# Fitting a nanobody to 2-aminomuconate deaminase

A phenylalanine beside a proline in a helix marks this site on bacterial 2-aminomuconate deaminase, with tyrosines, threonines and lysines in the surrounding loops. Every structure and binding effect described here is computed rather than measured.

Target: MSRRLISSGSPFEKVAGYSRAVVDGDFCFVAGTTGYDPVTKVLPEDVAEQTRNCFKVIASALKDGGFEMADLVRATYYVTDANDFDAVFKVCGETLGDIRPAATILAVSALYKPEMKVEIEVTARRRTA

Starting nanobody: QVQLVESGGGLVQAGGSLRLSCAASGITLSSYTIGWYRQAPGKERELVAGIFDRGGSTYYADSVKGRFTISRDNAKNTVYLQMNSLKPEDTAVYYCAAYRNIDSATGYWGQGTQVTVSS

A model of the two together, with the target as the first chain:
Amino acid sequence: MSRRLISSGSPFEKVAGYSRAVVDGDFCFVAGTTGYDPVTKVLPEDVAEQTRNCFKVIASALKDGGFEMADLVRATYYVTDANDFDAVFKVCGETLGDIRPAATILAVSALYKPEMKVEIEVTARRRTA
Amino acid sequence: QVQLVESGGGLVQAGGSLRLSCAASGITLSSYTIGWYRQAPGKERELVAGIFDRGGSTYYADSVKGRFTISRDNAKNTVYLQMNSLKPEDTAVYYCAAYRNIDSATGYWGQGTQVTVSS
């Protein structure tokens, strides 16, 4: 099986050596995703809205790789303020409640920009045919 | 309301130079990673130069290394591409694009400026 790279077209990909997602066999590895609205390109102040936007972008990257949100098996949530955990968890329950990937949440000192409150990385595994 | 406007294109003899400008309104370019892309007829668009939003690090495609220089002037909210030692193979429409962060799925794009290099 060959490895397939999913690109967003960002100049960062070549410069920083990364892909939007990588499909390798039965797995899809989606790069860390922050909460910019994919249509308006605005980063909302509210962490719950940032989290919803993360899932919108993740869902699109999975679809481009031939996967669905229901294929998620692993999720990691990087949050810059531990007081935001409950707001992030509420969105996760609404979005992933029937999927329930293995998950980790942790507080980190910073993300790439100071206004970013949450970043999400996920892994999907193709369900057996 | 976000607008990127490229300028400075034109017709130039091989071996000559051009300086492209990408002026922005509605965003502050210093907070964006900027890529210069080019597209020749019938070919895919390619990234030729980039400048990071942090630290000012740059990237150049092998085909333009040593000939092209990307820079930014934050006071003018403008990014430049200095193109020296131009070759007919550099003939293309040149676009600037601004990406907010490393994982952004889409960026803002300009309309493009034509560069034509004659032998």
């Amino acid at each position: 099986m060959s490895r397939r790279l999913i690109s967003s077209g960002s100049p960062f990909e070549k410069v920083a050596g990364y892909s939007r997602a990588v499909v390798d066999g039965d797995f899809c590895f989606v790069a860390g995703t922050t909460g910019y609205d994919p249509v308006t390109k605005v980063l909302p102040e509210d962490v719950a809205e940032q989290t919803r936007n993360c899932f919108k972008v993740i869902a699109s990257a999975l679809k481009d790789g031939g996967f669905e949100m229901a294929d998620l098996v692993r999720a990691t949530y990087y949050v810059t303020d531990a007081n935001d955990f409950d707001a992030v968890f509420k969105v996760c329950g609404e979005t992933l409640g029937d999927i329930r990937p293995a998950a980790t949440i942790l507080a980190v000192s910073a993300l790439y920009k100071p206004e970013m409150k949450v970043e999400i990385e996920v892994t999907a595994r193709r369900r057996t045919a | 309301q976000v607008q990127l406007v490229e300028s400075g294109g034109g017709l130039v003899q091989a071996g000559g130079s051009l300086r492209l400008s990408c002026a922005a309104s509605g965003i502050t370019l210093s907070s964006y990673t900027i890529g210069w892309y080019r597209q020749a007829p019938g070919k895919e668009r390619e990234l030729v130069a980039g400048i990071f939003d942090r630290g000012g690090s740059t990237y150049y495609a092998d085909s333009v290394k040593g000939r092209f220089t990307i820079s930014r002037d934050n006071a003018k909210n403008t990014v430049y591409l200095q193109m020296n030692s131009l070759k007919p193979e550099d003939t293309a429409v040149y676009y600037c694009a601004a990406y907010r962060n490393i994982d952004s799925a889409t960026g803002y794009w300009g309309q493009g400026t034509q560069v034509t290099v004659s032998s």

Numbering runs sequentially along each chain, without an antibody scheme. All substitutions are in the binder, whose three recognition loops are CDR1, CDR2 and CDR3. The working design is the best so far, initially the starting nanobody.

## Arg54 to Val

In what direction, if any, would Arg54 to Val move binding?

Prediction: It stays about level. In CDR2, arginine rests against target Tyr112 and hydrogen-bonds to its backbone. Valine keeps the packing but cannot make that bond. The binder shifts, gaining and losing other contacts in what may be an even trade. Arg54 stays.

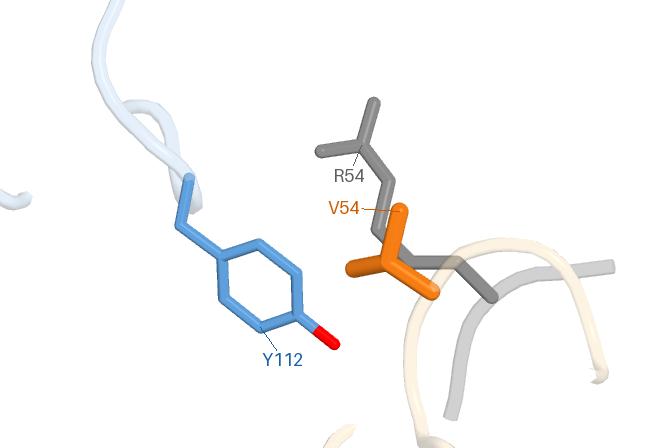
Arg54 to Val beside target Tyr112, with the old side chain gray, the new one orange and the target blue. In every panel, a dashed line is a polar contact in that particular model; a bond that most other predictions lack is treated as absent in the text.

## Ser31 to Ala

Would Ser31 to Ala make a stronger or a weaker candidate?

Prediction: Neither, it seems. This CDR1 residue bonds to target Lys113 through its backbone, as alanine also does, so the hydroxyl appears dispensable. The working design is unchanged.

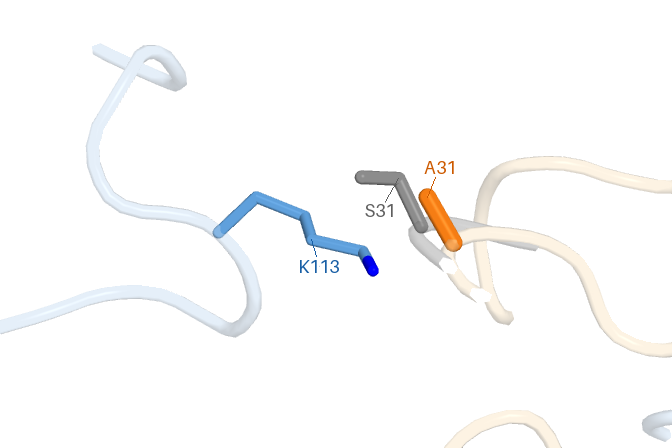
Ser31 to Ala beside target Lys113.

## Ile102 to Trp

Is the Ile102 to Trp design a better binder than the working design?

Prediction: Yes, and it is carried forward. Both CDR3 residues lie against target Phe12 and Tyr18 and make a backbone hydrogen bond to Tyr18. Tryptophan also reaches target Tyr112, so its broad ring probably fills this aromatic pocket more fully.

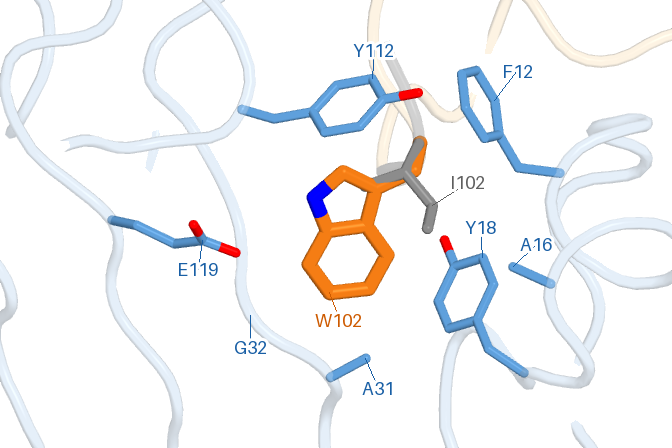
Ile102 to Trp among target Phe12, Tyr18, Tyr112 and Glu119.

## Tyr99 to Trp

How does Tyr99 to Trp compare with the working design in modelled affinity?

Prediction: It matches closely, so tyrosine stays. This CDR3 ring covers target Ser10, Pro11 and Phe12. Tryptophan adds Gly9, but binder Gly107 loses a backbone hydrogen bond to target Lys41, perhaps cancelling the gain.

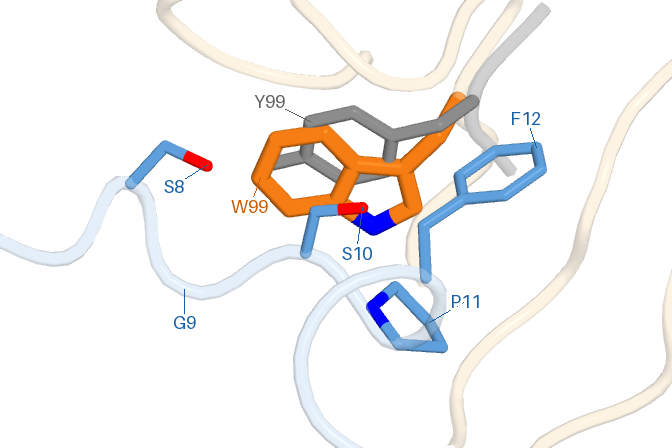
Tyr99 to Trp along target Ser8 through Phe12.

## Tyr99 to Ile

Which way, if any, would Tyr99 to Ile move binding?

Prediction: Sharply downward, so it is dropped. No reliable placement of the binder emerges, leaving the new contacts unknown. Target Ser10, Pro11 and Phe12 may need a flat ring, since aromatic faces stack well on proline.

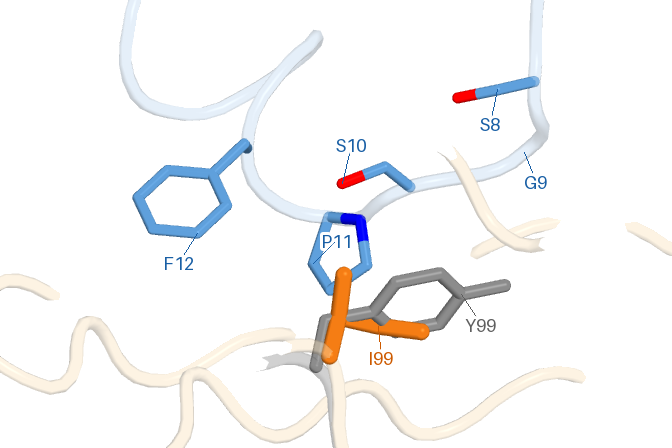
Tyr99 to Ile with target Ser8 through Phe12.

## Tyr59 to Asp and Asn101 to Phe

Would Tyr59 to Asp with Asn101 to Phe make a stronger or a weaker candidate?

Prediction: Much weaker, it seems, and neither is kept. Originally, Tyr59 in CDR2 leans on target Lys14 and Val15, while Asn101 in CDR3 hydrogen-bonds to target Thr34 and touches Met116. The new complex is too uncertain to interpret, and either substitution could be responsible.

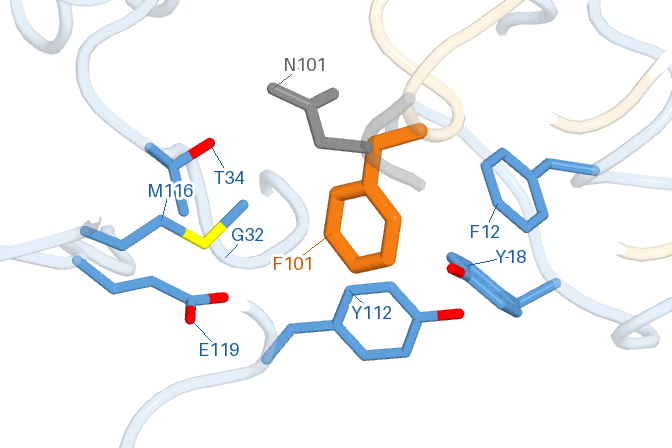
Asn101 to Phe with target Thr34, Tyr112 and Met116.

## Phe52 to Leu

Does Phe52 to Leu give a better binder?

Prediction: Yes, and it joins the working design. In CDR2, leucine meets the same hydrophobic target residues, Phe12 and Val15. Elsewhere, binder Arg100 gains a backbone hydrogen bond to target Lys113, and binder Arg54 no longer sits near that lysine's like charge, though CDR3 loses some packing. The smaller side chain may let its neighbours settle more comfortably.

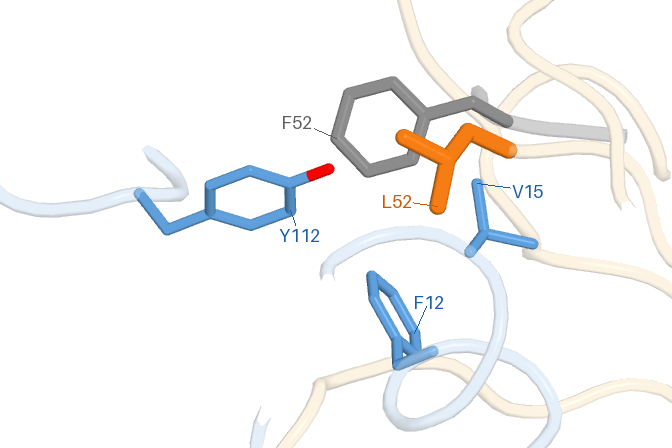
Phe52 to Leu beside target Phe12, Val15 and Tyr112.

## Asp103 to Asn

How does Asp103 to Asn compare in expected affinity?

Prediction: It falls short and is dropped. In CDR3, aspartate nestles against target Thr33 and Thr34, bonding to both side chain and backbone of Thr34. Asparagine loses that packing and trades the bond to Thr34's backbone for one to target Gly32's. Holding the Thr34 backbone may be what matters.

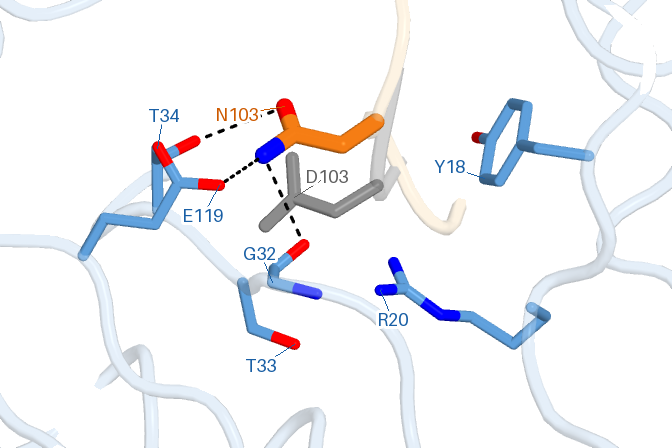
Asp103 to Asn near target Arg20, Gly32, Thr33 and Thr34.

## Tyr99 to Trp, alongside Leu52

With Leu52 in place, which way would Tyr99 to Trp move binding?

Prediction: Upward, and it is adopted. The ring keeps target Ser10 and Pro11, gains Gly9 and leaves Phe12. These contacts do not clearly explain the gain, but a previously neutral substitution can evidently matter in a new context.

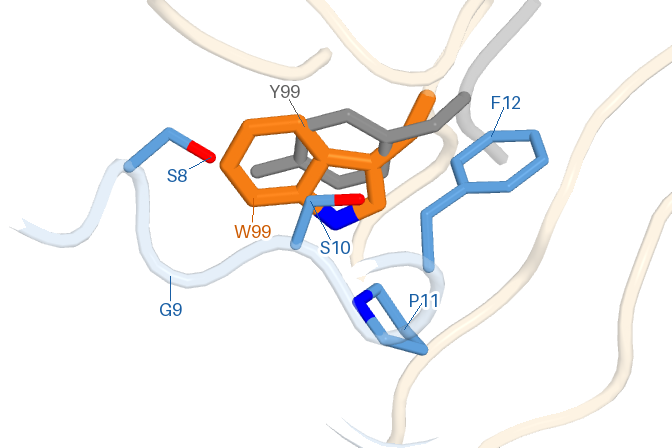
Tyr99 to Trp beside target Gly9, Ser10, Pro11 and Phe12.

## Arg100 to Pro, Asn101 to Ser and Asp103 to Gly

Would Arg100 to Pro, Asn101 to Ser and Asp103 to Gly together strengthen or weaken the candidate?

Prediction: Strengthen it, and all three CDR3 substitutions are kept. Proline retains arginine's contact with target Tyr36 and adds a backbone hydrogen bond to Lys113. Serine gives up target Thr34 and Met116, keeps Tyr36 and reaches Lys113. Glycine loses aspartate's packing but holds target Thr34 backbone to backbone.

Binder Trp102, Ser104 and Thr106 also gain contacts. Rigid proline and flexible glycine may reshape the loop, although no single substitution can be credited.

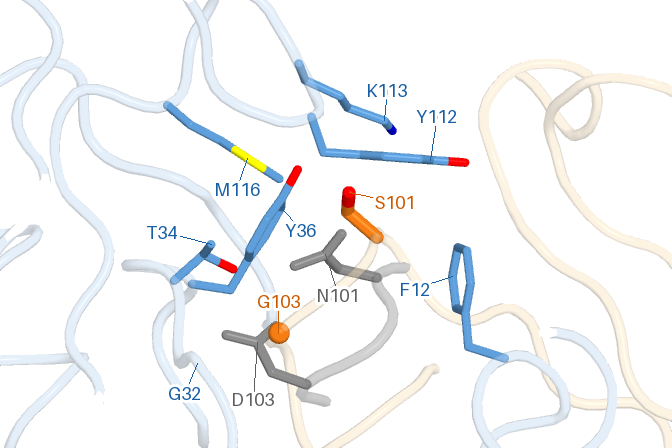
Asp103 to Gly and Asn101 to Ser near target Thr34, Tyr36 and Lys113.

## Asp53 to Asn

Is the Asp53 to Asn design a better binder?

Prediction: No, a poorer one, so aspartate stays. Both CDR2 side chains touch and hydrogen-bond to target Tyr112, but neutral asparagine cannot form the salt bridge to target Lys113. That lost charge pairing is the likely cost.

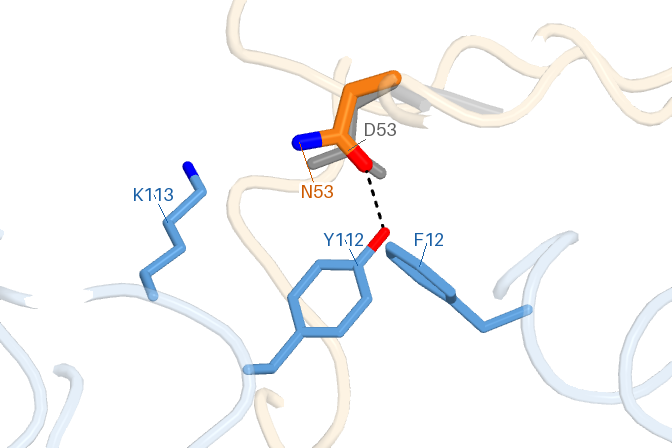
Asp53 to Asn beside target Tyr112 and Lys113.

## Trp99 to Tyr and Ala105 to Tyr

How does Trp99 to Tyr with Ala105 to Tyr compare in computed affinity?

Prediction: It outperforms the working design and replaces it. Tyr99 keeps target Gly9 through Pro11 and adds Ser8, hydrogen-bonding to its backbone. Further along CDR3, Ala105 only grazes the target, whereas Tyr105 lies against target Ser8, Arg20, Val57 and Ser60 and bonds to Asp64. Either substitution, or both, could supply the gain.

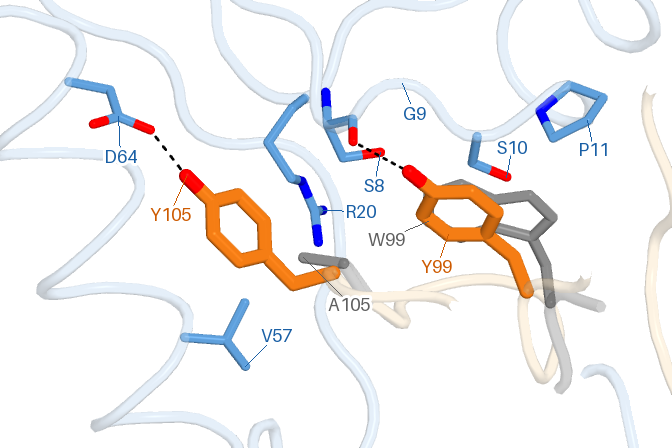
Trp99 to Tyr and Ala105 to Tyr near target Ser8, Pro11, Arg20, Val57 and Asp64.

## Pro100 to Asp

In what direction would Pro100 to Asp move binding?

Prediction: Steeply downward, so proline stays. Aspartate keeps target Tyr36 but loses Lys41, despite their opposite charges. Binder Ser104 and Thr106 also lose their contacts with target Tyr36 and Pro38, suggesting that aspartate unsettles the loop.

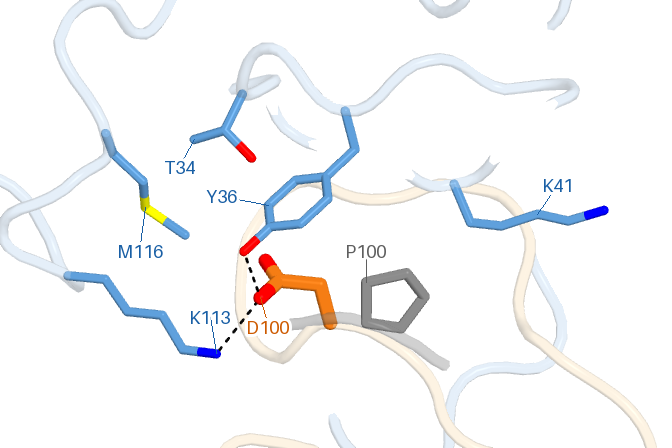
Pro100 to Asp among target Tyr36, Lys41 and Lys113.

## Ser101 to Tyr and Trp102 to Ile

Would Ser101 to Tyr with Trp102 to Ile make a stronger or a weaker candidate?

Prediction: Far weaker, it seems, and both are discarded. Tyr101 gains target Thr34, Tyr112 and Met116 but leaves Lys113. Ile102 loses tryptophan's packing against target Tyr18 and Glu119 and its hydrogen bonds to Glu119 and Thr34, and the binder shifts. Underfilling the aromatic pocket is a plausible cause, but the two effects cannot be separated.

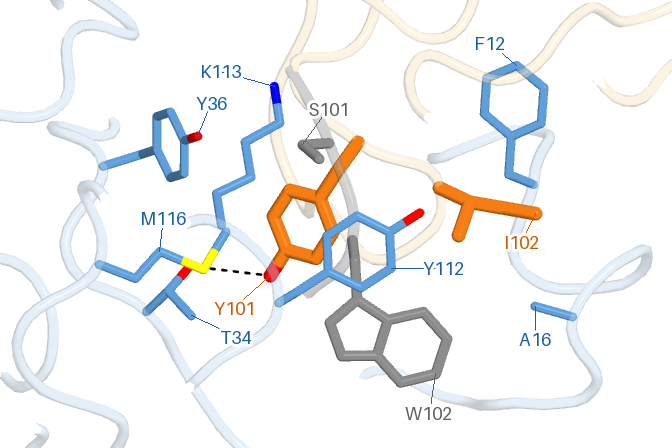
Trp102 to Ile and Ser101 to Tyr near target Phe12, Tyr36 and Tyr112, with the old binder laid onto the new pose.

## Ile34 to Leu and Tyr105 to Ala

Does Ile34 to Leu with Tyr105 to Ala give a better binder?

Prediction: Yes, and both are carried forward. In CDR1, either residue at 34 merely brushes target Pro11. Ala105 surrenders tyrosine's packing and its bond to target Asp64. The contacts do not explain this result, but Tyr105 appears unnecessary.

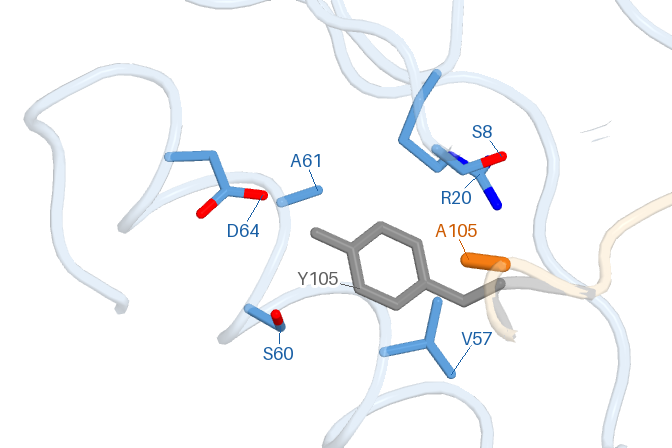
Tyr105 to Ala near target Ser8, Arg20, Val57 and Asp64.

## Gly107 to Asp

How does Gly107 to Asp compare in predicted affinity?

Prediction: It falls far short, so glycine stays. Both CDR3 residues only skim the target near Lys41, but with aspartate, binder Tyr59, Tyr99 and Pro100 lose packing against target Val15, Ser8 and Lys41, respectively. The loop may depend on glycine's backbone freedom.

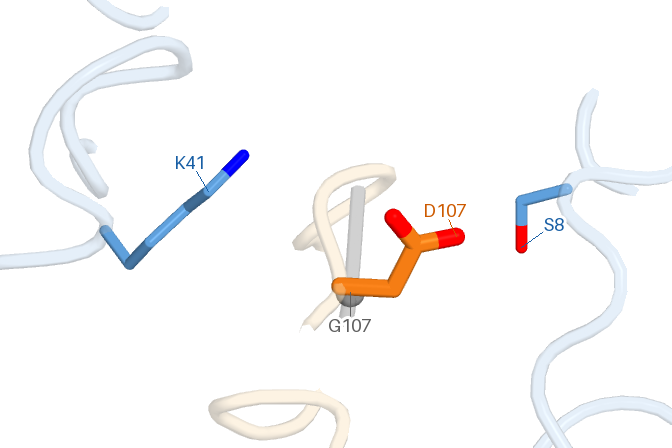
Gly107 to Asp near target Ser8 and Lys41.

## Tyr32 to Phe and Thr58 to Ser

Which way would Tyr32 to Phe with Thr58 to Ser move binding?

Prediction: It stays about where it is, and neither is adopted. Position 32 in CDR1 loses a glancing contact with target Lys41, while position 58 in CDR2 remains marginal to target Val15. Both seem peripheral enough to tolerate conservative substitutions.

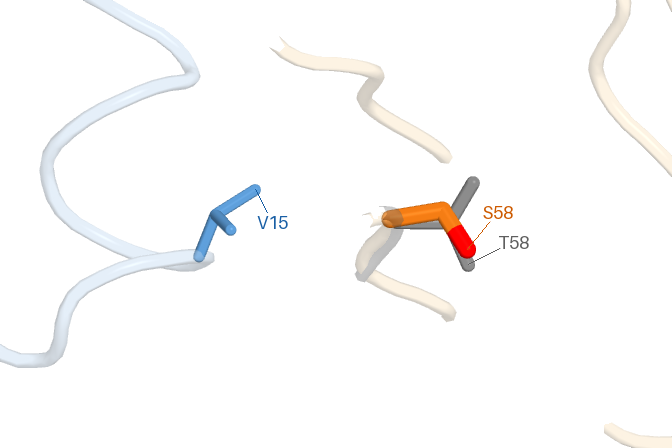
Thr58 to Ser near target Val15.

## What this target wants

The best design overall is the one produced by Ile34 to Leu and Tyr105 to Ala. Predicted to bind far better than the start, it differs by Leu34, Leu52, Pro100, Ser101, Trp102 and Gly103, and its interface is modelled with confidence.

Final nanobody: QVQLVESGGGLVQAGGSLRLSCAASGITLSSYTLGWYRQAPGKERELVAGILDRGGSTYYADSVKGRFTISRDNAKNTVYLQMNSLKPEDTAVYYCAAYPSWGSATGYWGQGTQVTVSS

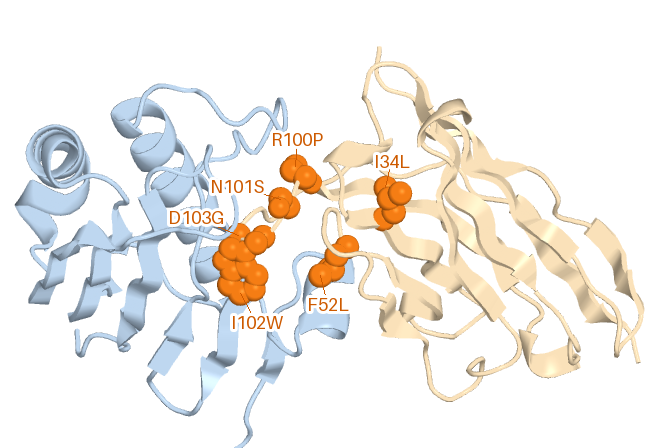
The final complex, with the target pale blue, the binder pale orange and side chains that differ from the start as orange spheres.

The predictions favor tryptophan at binder position 102, among target Phe12, Tyr18 and Tyr112, and an aromatic ring at 99 over target Pro11. They prefer leucine to phenylalanine at 52, against target Phe12 and Val15, and a negative charge at 53 for target Lys113. Binder Pro100, Ser101 and Gly103 are favored as a group, fitting CDR3 against target Tyr36 and the Thr34 backbone.

They disfavor isoleucine at 99, asparagine in place of aspartate at 53 or 103, and aspartate at 100 or 107, even with target lysines nearby. They also argue against pairing Asp59 with Phe101, or Tyr101 with Ile102.